The starting design is a 115-residue nanobody (VHH) directed at a gene transfer agent (GTA)-like protein from Nitrobacteraceae, whose sequence here may represent a single domain. The nanobody lies across a strand near the target's N-terminus and a neighboring helical surface, using all three CDR loops and part of its framework.

Target sequence: MSAAHTAFFGDAEYTFRLTPALIVELEQKCGPIGLICHRVFNRQFAQSDISETIRLGLIGGGTDPKRAASLIAAYVADRPFAETWPIAAKTLERAWFGAPTHEEAKTT

Starting nanobody: EVQLVESGGGLVQAGESLRLSCAASGSLAGFDQIGWYRQPPGKQREGVAAILGVGVTNYAESVKGRFAISKANAKNTVYLQMNSLRPEDTAVYYCKVDLGFYDYWGQGTQVTVSS

Computed backbone of the complex, before any changes:
């Protein structure tokens, strides 16, 4: 199971998950995933690195593609990168490093 | 590491107000987002409100105009002011901090709104 980032974004809580197929789609738009991660983690990103990561992350997290496009238009396209970069960065971090480790009591 | 403790929950009547507090035991410097989430009885957790590191606040549609999130600069504490409470606001309320790679959660505080 691919790791996801869940956060409040725009008007609700959303899940952002880059499945293997969506990573391939992201690469078609933005180049190799390793370079995308490097650019985003180091604040060297292109605008499309942010917007496409968030859009495809929403889709992989279960958001309908038409709704995902609307969310990008409303909350990413004309917004300061300080608002949008953390979402993209966290989405890539989960895809690249897996979920953060935390202790959780195991029960039935 | 950050530990979060929510407080301020309780039983109130519909139409009343309540203020939740989320006190952090560690530094919140550089946080990406701090938010309030709630889990109604028998339902999945849902986002309620968030404050971003740049100060922007976002709200779920169901609470816009009734709830307000704020952060006390000196107190390492985030608040949720809940006005005009309704029975459907009944839930366990959790605060969450997104800081660096990790997300930190509080233990939750119960809010019950009777009609």
């Amino acid at each position: 199971m691919s790791a996801a980032h869940t956060a409040f974004f725009g008007d609700a809580e959303y899940t952002f998950r880059l499945t293997p197929a969506l990573i391939v789609e992201l690469e078609q738009k933005c180049g190799p995933i390793g370079l995308i991660c490097h650019r985003v983690f180091n604040r060297q990103f292109a605008q499309s690195d942010i917007s496409e990561t968030i859009r495809l992350g929403l889709i992989g997290g279960g958001t309908d593609p038409k709704r995902a496009a609307s969310l990008i238009a409303a909350y990413v396209a004309d917004r300061p990168f300080a608002e949008t970069w953390p979402i993209a960065a966290k989405t890539l971090e989960r895809a690249w490093f897996g979920a953060p480790t935390h202790e959780e009591a195991k029960t039935t | 590491e950050v530990q979060l403790v929510e407080s301020g929950g309780g039983l109130v009547q519909a139409g009343e107000s309540l203020r939740l507090s989320c006190a952090a035991s560690g530094s919140l410097a550089g946080f990406d987002q701090i938010g309030w989430y709630r889990q109604p009885p028998g339902k999945q957790r849902e986002g309620v409100a968030a404050i971003l590191g740049v100060g922007v606040t976002n709200y779920a549609e169901s609470v816009k105009g009734r709830f307000a999130i704020s952060k006390a600069n000196a107190k390492n504490t985030v608040y949720l002011q809940m006005n005009s409470l309704r029975p459907e606001d009944t839930a366990v309320y959790y605060c969450k901090v997104d800081l660096g790679f990790y997300d930190y959660w509080g233990q939750g505080t119960q809010v019950t709104v009777s009609s």

Residues are numbered sequentially along each chain, not by an antibody scheme. The nanobody's Q33, A50 and N58 gather around the target's F8, while its K96 hydrogen-bonds to the backbone of target T6, and its Y37 and R45 meet target E13. On the helical side, the nanobody's L52 and V56 rest against target E83, its D32 and D103 pair with target K90, and the tip of CDR3 reaches target P100.

Nothing here was measured: structures and outcomes alike come from a structure prediction model. Each step alters the working design, which begins as the starting nanobody and is replaced only when a variant does better.

Step 1 makes two CDR3 substitutions, F101H/D103L. The nanobody's F101 lies against the target's E93, F97 and P100, and its D103 forms salt bridges with target K90 and R94. The pair is expected to hurt binding and is dropped. The variant cannot be placed reliably on the target, so its contacts are unknown. Histidine is more polar than phenylalanine and leucine cannot pair with a charge, so either could be responsible.

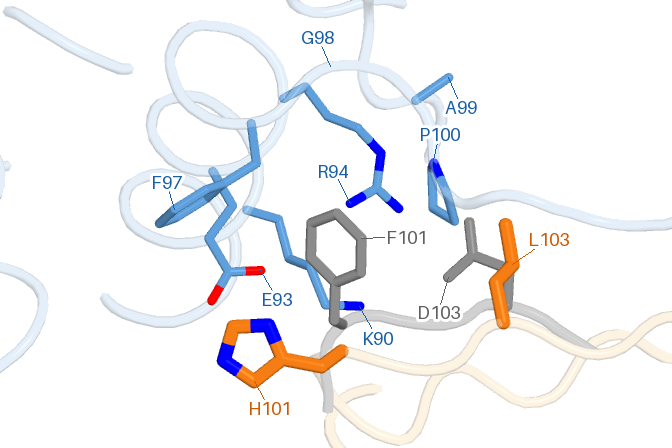
F101H/D103L laid onto the earlier design's pose near target K90, R94, F97 and P100, with old side chains in gray, new ones in orange and target residues in blue. Here and below, any dashes link polar atoms that lie close in one sampled model; only those that persist from model to model count as bonds in the text.

Step 2 is L52R, in CDR2, where the leucine leans on the target's E83. This variant is a far poorer predicted binder, with no dependable pose. An arginine beside a glutamate suggests a salt bridge, but glutamate also has a nonpolar stem. The leucine may be using that stem, in a space ill suited to a long, charged side chain.

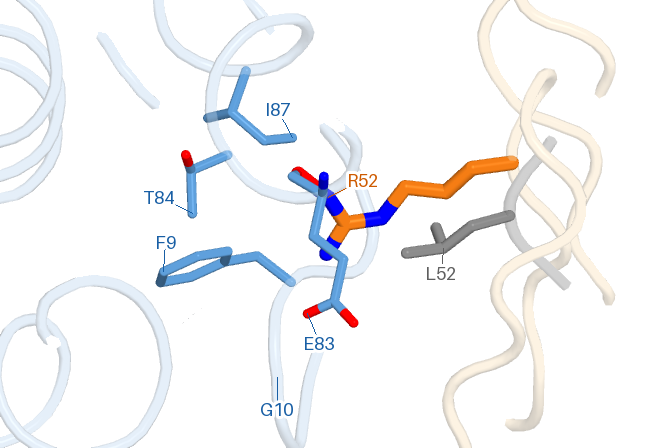
L52R with target F9, E83, T84 and I87.

Step 3 tries A50L/F101W. The CDR2 alanine touches the target's F8, and F101 sits against target E93, F97 and P100. Together the substitutions are predicted to be very damaging, and the position of the nanobody becomes uncertain. Both enlarge a side chain that is already in contact, so crowding is plausible, though it could arise at either site.

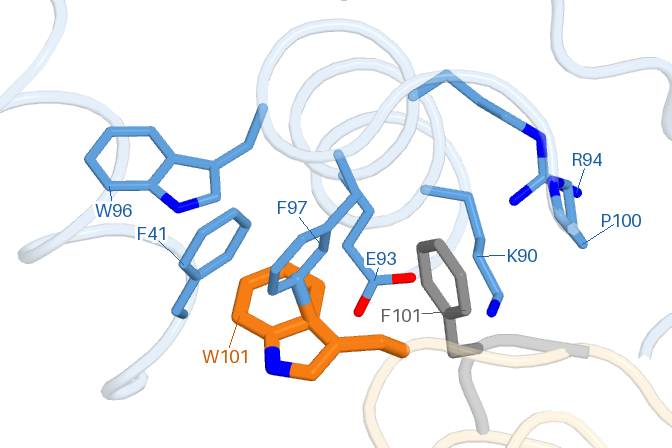
F101W among target E93, R94, F97 and P100.

Step 4, Y102I, replaces the CDR3 tyrosine that rests on the target's P100. It underperforms in silico, and no trustworthy complex emerges. Aromatic rings often stack well against proline, and a shorter, branched isoleucine probably cannot offer the same flat face.

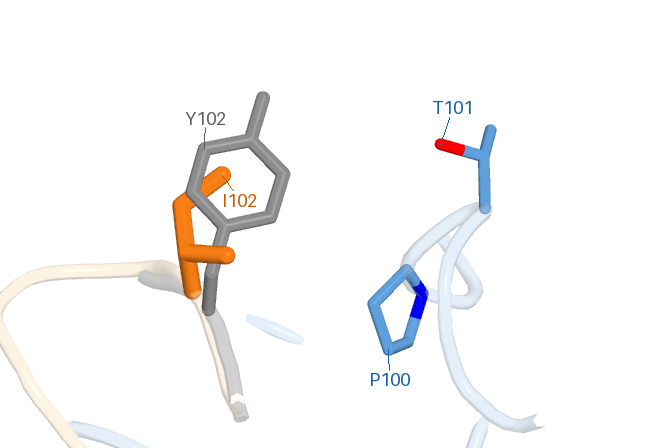
Y102I beside target P100 and T101.

Step 5 combines D32I/N58L. In CDR1, D32 touches the target's P86 and forms a salt bridge with its K90; in CDR2, N58 contacts target F8 and G10. The combination is computed to be strongly unfavorable, leaving the binding geometry unresolved. Both substitutions replace polar groups with hydrocarbon. Losing the charge opposite K90 is one possible cause, but it cannot be separated from the change at 58.

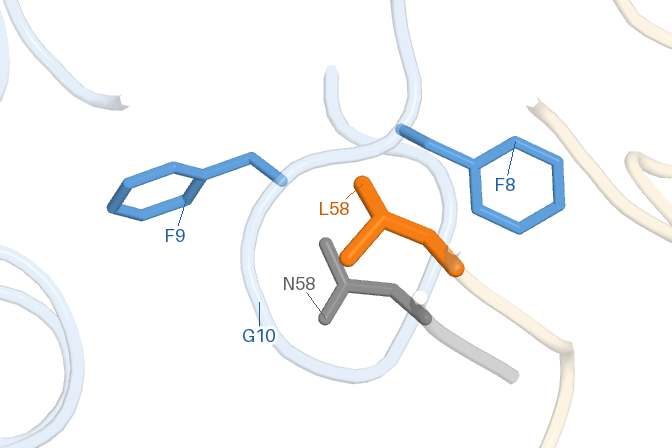
N58L next to target F8, F9 and G10.

Step 6 is D32E/V54I. It alters the same aspartate, by the target's P86 and K90, and a CDR2 valine that only grazes target A82 and E83. The result is a poorer predicted binder, again without a reliable pose. Each side chain grows by just one carbon, and the charge is preserved. Either the reach of the acid or the bulk at 54 may matter.

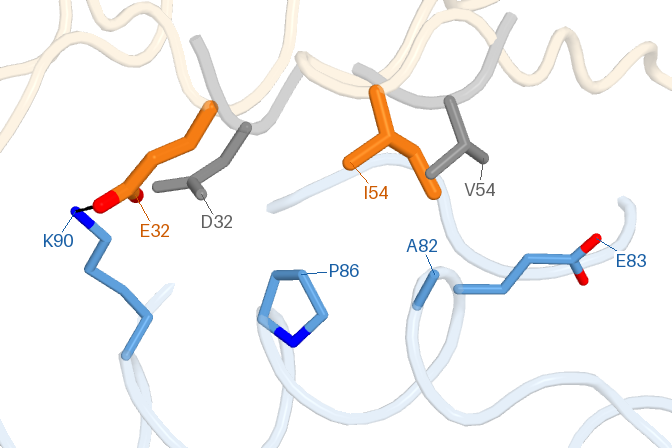
D32E/V54I with target A82, E83, P86 and K90.

Step 7 makes N58R alone, replacing the asparagine that touches the target's F8 and G10. This substitution is expected to help binding, and it enters the working design. The arginine keeps those contacts, extends to target Y75 and forms a salt bridge with target E83. The added reach and charge pairing probably account for the gain, although they also bring its positive charge close to the target's R79.

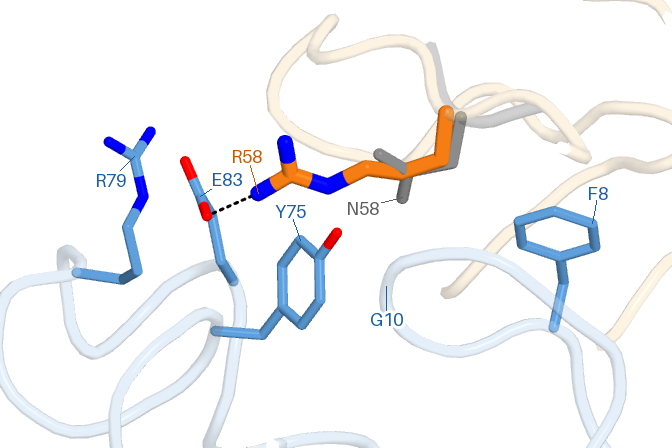
N58R among target F8, G10, Y75, R79 and E83.

Step 8, T57P, changes the threonine next door, which has no consistent contact with the target. The variant underperforms badly in silico. Proline makes no lasting contact either, so the interface offers no direct explanation. Because proline restricts the backbone and lacks an amide hydrogen, it may distort the stretch that holds the nanobody's V56 and R58 in place.

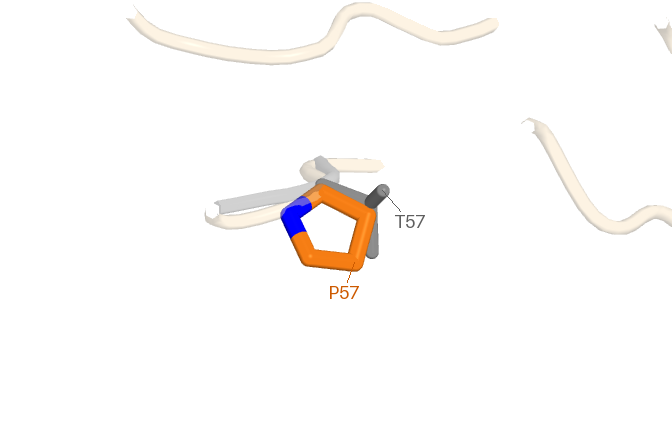
T57P, with no target residue close enough to be drawn.

Step 9 is D103Y, at the CDR3 aspartate that pairs with the target's K90 and R94. It is predicted to be tolerated, with essentially no change, and is not adopted. The tyrosine gives up the salt bridges, but lies against target H5 and hydrogen-bonds both to that residue and to the backbone of target T6. The new hold on the strand seems to compensate for the one lost on the helix.

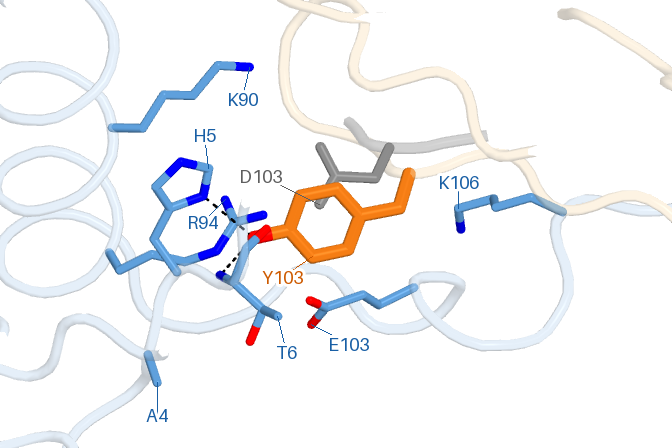
D103Y with target H5, T6, K90 and R94.

Step 10 tries D103S, again replacing the partner of target K90 and R94. Serine is computed to be highly unfavorable, and the model cannot settle on a complex. It has a hydroxyl, as tyrosine does, but probably lacks the length to reach the strand, and it has no charge for the helix. The position appears to need one attachment or the other.

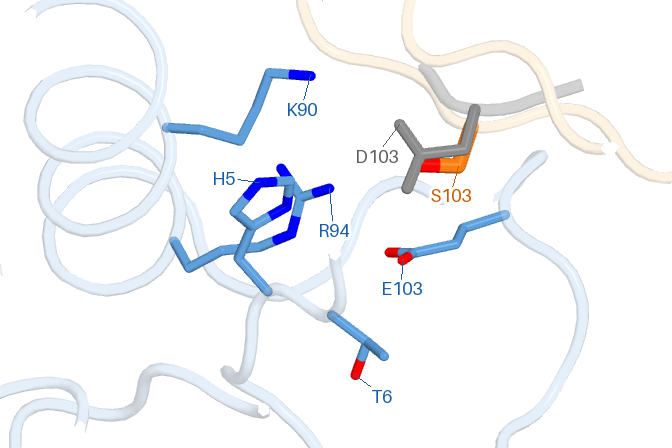
D103S with target H5, T6, K90 and R94.

Step 11 makes L99K/D103Y. The CDR3 leucine just brushes the target's K90, while D103 still has its salt bridges to target K90 and R94. This variant outperforms the working design in silico, and both substitutions are carried forward. Y103 engages target H5 and T6 as before, and K99 makes only marginal contact with target K90. Elsewhere, the nanobody's D98 gains a salt bridge to that lysine, while its Y37 loses a hydrogen bond to the target's F8 backbone and its R45 loses the salt bridge to target E13.

Since D103Y alone was neutral, L99K appears to make the difference, at least alongside the tyrosine. Its own contacts do not explain why. It may favor a loop arrangement in which D98 takes over the pairing that D103 gave up.

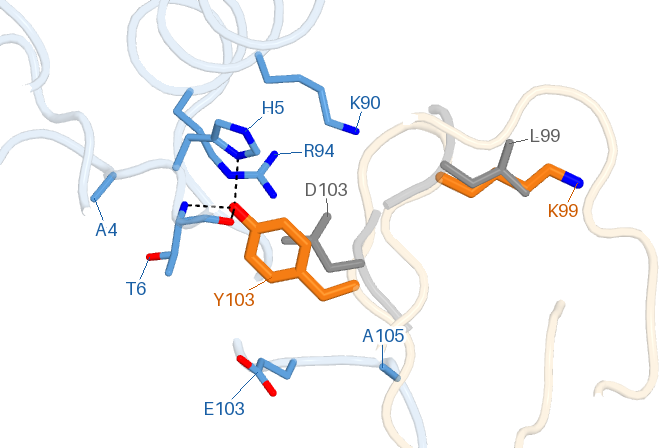
L99K/D103Y near target H5, T6, K90 and R94.

Step 12 is L52N, returning to the leucine that lies against the target's E83. The substitution is expected to hurt binding. Asparagine makes only glancing contact with the glutamate, so some packing is lost. Taken with the arginine result, this suggests that the site prefers a medium-sized nonpolar side chain, even though the partner is an acid.

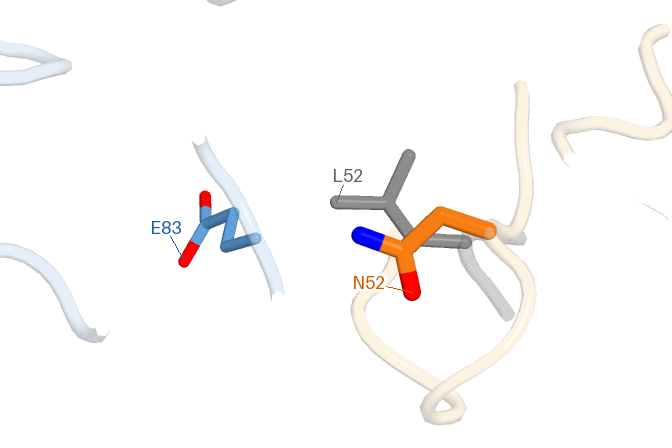
L52N opposite target E83.

Step 13 tries L52N/G53A, changing that leucine by target E83 along with the adjacent glycine, which has no regular target contact. This too is a poorer predicted binder than the working design. N52 again hardly reaches E83, and A53 finds no partner. The asparagine was already unfavorable alone, and the added methyl group does not rescue it.

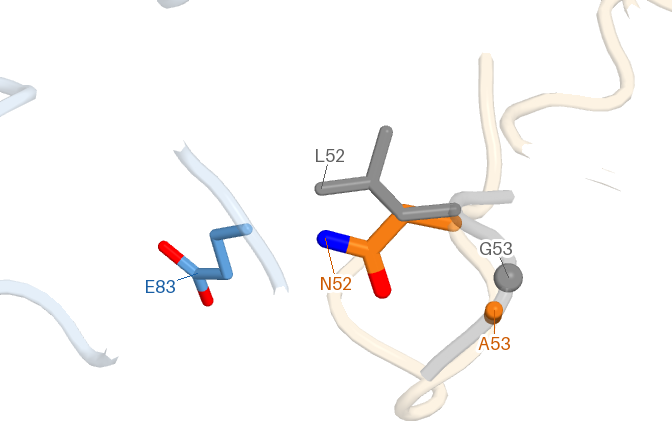
L52N/G53A opposite target E83.

Step 14, Y104W, enlarges a tyrosine at the end of CDR3 that only skims the target's A105. It is predicted to be severely damaging, and no credible pose is found. Such a faint original contact does not explain so large a loss. The bulkier ring may disturb the base of CDR3 or crowd the target's C-terminal region.

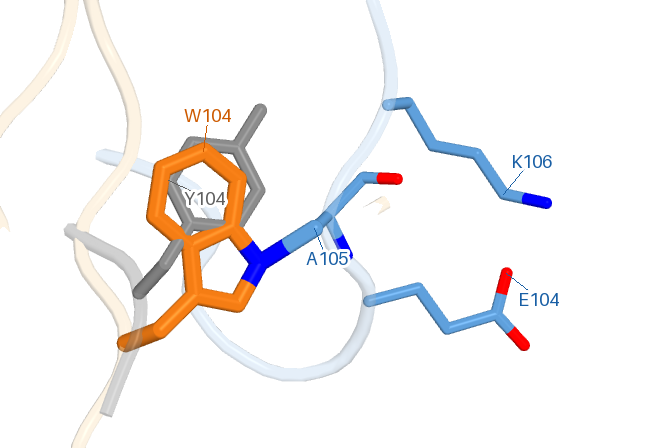
Y104W near target E104, A105 and K106.

Step 15 makes D98Q/G100N in CDR3. Both original residues engage the target's K90, D98 through a salt bridge and G100 through a backbone hydrogen bond. The pair is computed to be strongly unfavorable. N100 keeps the backbone bond, but Q98 loses the salt bridge and merely brushes target H5, T6 and A7. The missing charge is a likely contributor, though replacing a flexible glycine could also strain the loop.

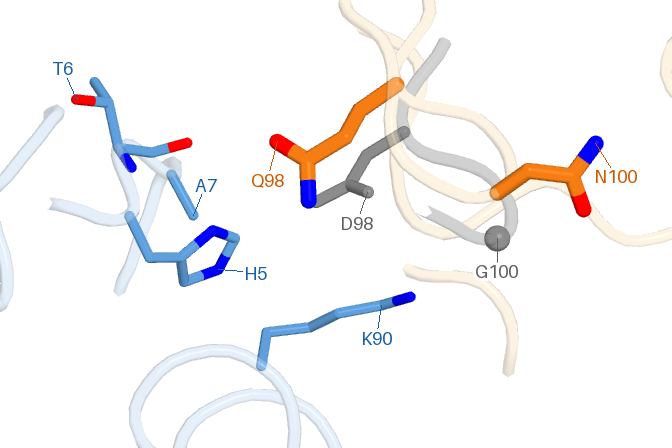
D98Q/G100N with target H5, T6, A7 and K90.

Step 16 is G100E/Y104I, altering the glycine whose backbone bonds to target K90 and the tyrosine that skims target A105. The variant underperforms by a wide margin in silico. E100 retains the backbone bond but gains no salt bridge, and I104 has no consistent contact. Between them, the nanobody's F101 loses a backbone hydrogen bond to target R94, and its Y102 comes away from target P100. This suggests that the loop has shifted, though either substitution could have moved it.

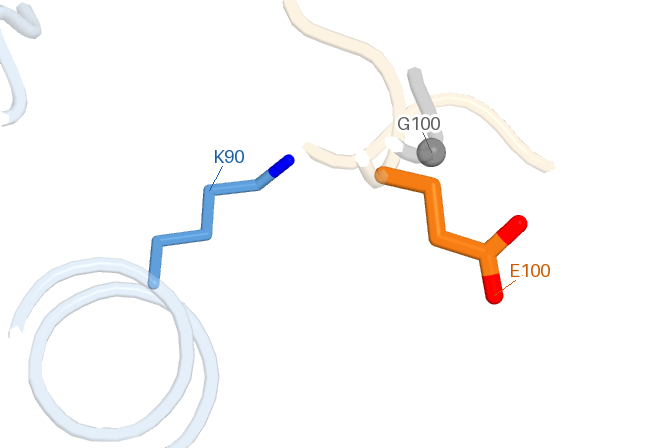
G100E beside target K90.

Step 17, R58Q, replaces the arginine that contacts the target's F8 and G10, pairs with its E83 and sits near its R79. Glutamine is predicted to be advantageous and joins the working design. It keeps the contacts with F8 and G10 and adds a hydrogen bond to the G10 backbone. The salt bridge is gone, but so is the proximity of like charges. A neutral side chain that is longer than asparagine seems able to bond to the target's backbone without that electrostatic cost.

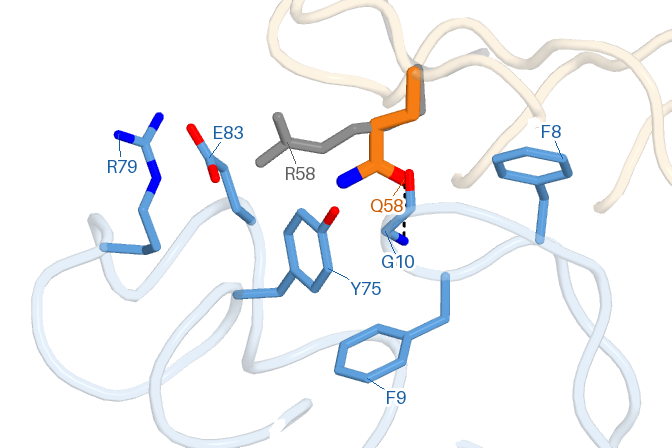
R58Q among target F8, G10, R79 and E83.

Step 18 is Q58I, at the glutamine that touches target F8 and G10 and bonds to the latter's backbone. It is expected to hurt binding greatly, so the glutamine stays. Isoleucine contacts target F8, F9 and D11, and the nanobody's Y37 now also lies against F8, but the hydrogen bond is lost. Nonpolar contact apparently cannot replace a polar tip here, which is consistent with the earlier variant containing N58L.

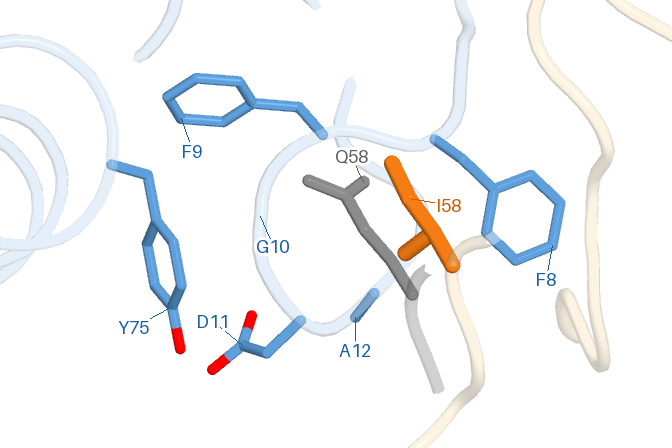
Q58I with target F8, F9, G10 and D11.

The best design overall is the one from step 17, which differs from the start by N58Q/L99K/D103Y. It is a far better predicted binder than the starting nanobody, and its interface is modeled with confidence. The Y37 and R45 interactions lost in step 11 are present again, and Y103 also hydrogen-bonds to target R94 and touches target E103.

Final nanobody: EVQLVESGGGLVQAGESLRLSCAASGSLAGFDQIGWYRQPPGKQREGVAAILGVGVTQYAESVKGRFAISKANAKNTVYLQMNSLRPEDTAVYYCKVDKGFYYYWGQGTQVTVSS

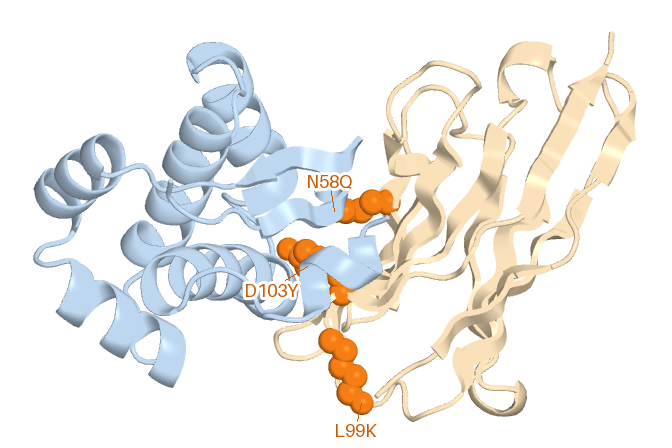
The whole final complex, with the target in pale blue, the nanobody in pale orange and the side chains that differ from the start as orange spheres.

The predictions favor a binder that holds both the target's N-terminal strand and the helix bearing K90. Along the strand and the loop that follows, they favor hydrogen bonds to the target's backbone: from the nanobody's K96 and Y103 to T6, from its Q33 and Y37 to F8, and from its Q58 to G10. Position 58 does best with a long, neutral, polar side chain. Position 103 accepts aspartate or tyrosine, with tyrosine plus K99 the preferred combination.

On the helical side, the favored design meets target K90 with aspartates at 32 and 98 and the backbone of G100. It keeps leucine at 52 against target E83, and aromatic rings at 101 and 102 against target E93 and P100. The evidence for positions 32, 98, 100 and 101 is less direct, because each was changed only alongside another residue.

The predictions argue against arginine or asparagine at 52, a purely nonpolar side chain at 58, isoleucine at 102 and serine at 103. They also disfavor proline at 57 and tryptophan at 104, where the original residues hardly meet the target but may support the loops that do.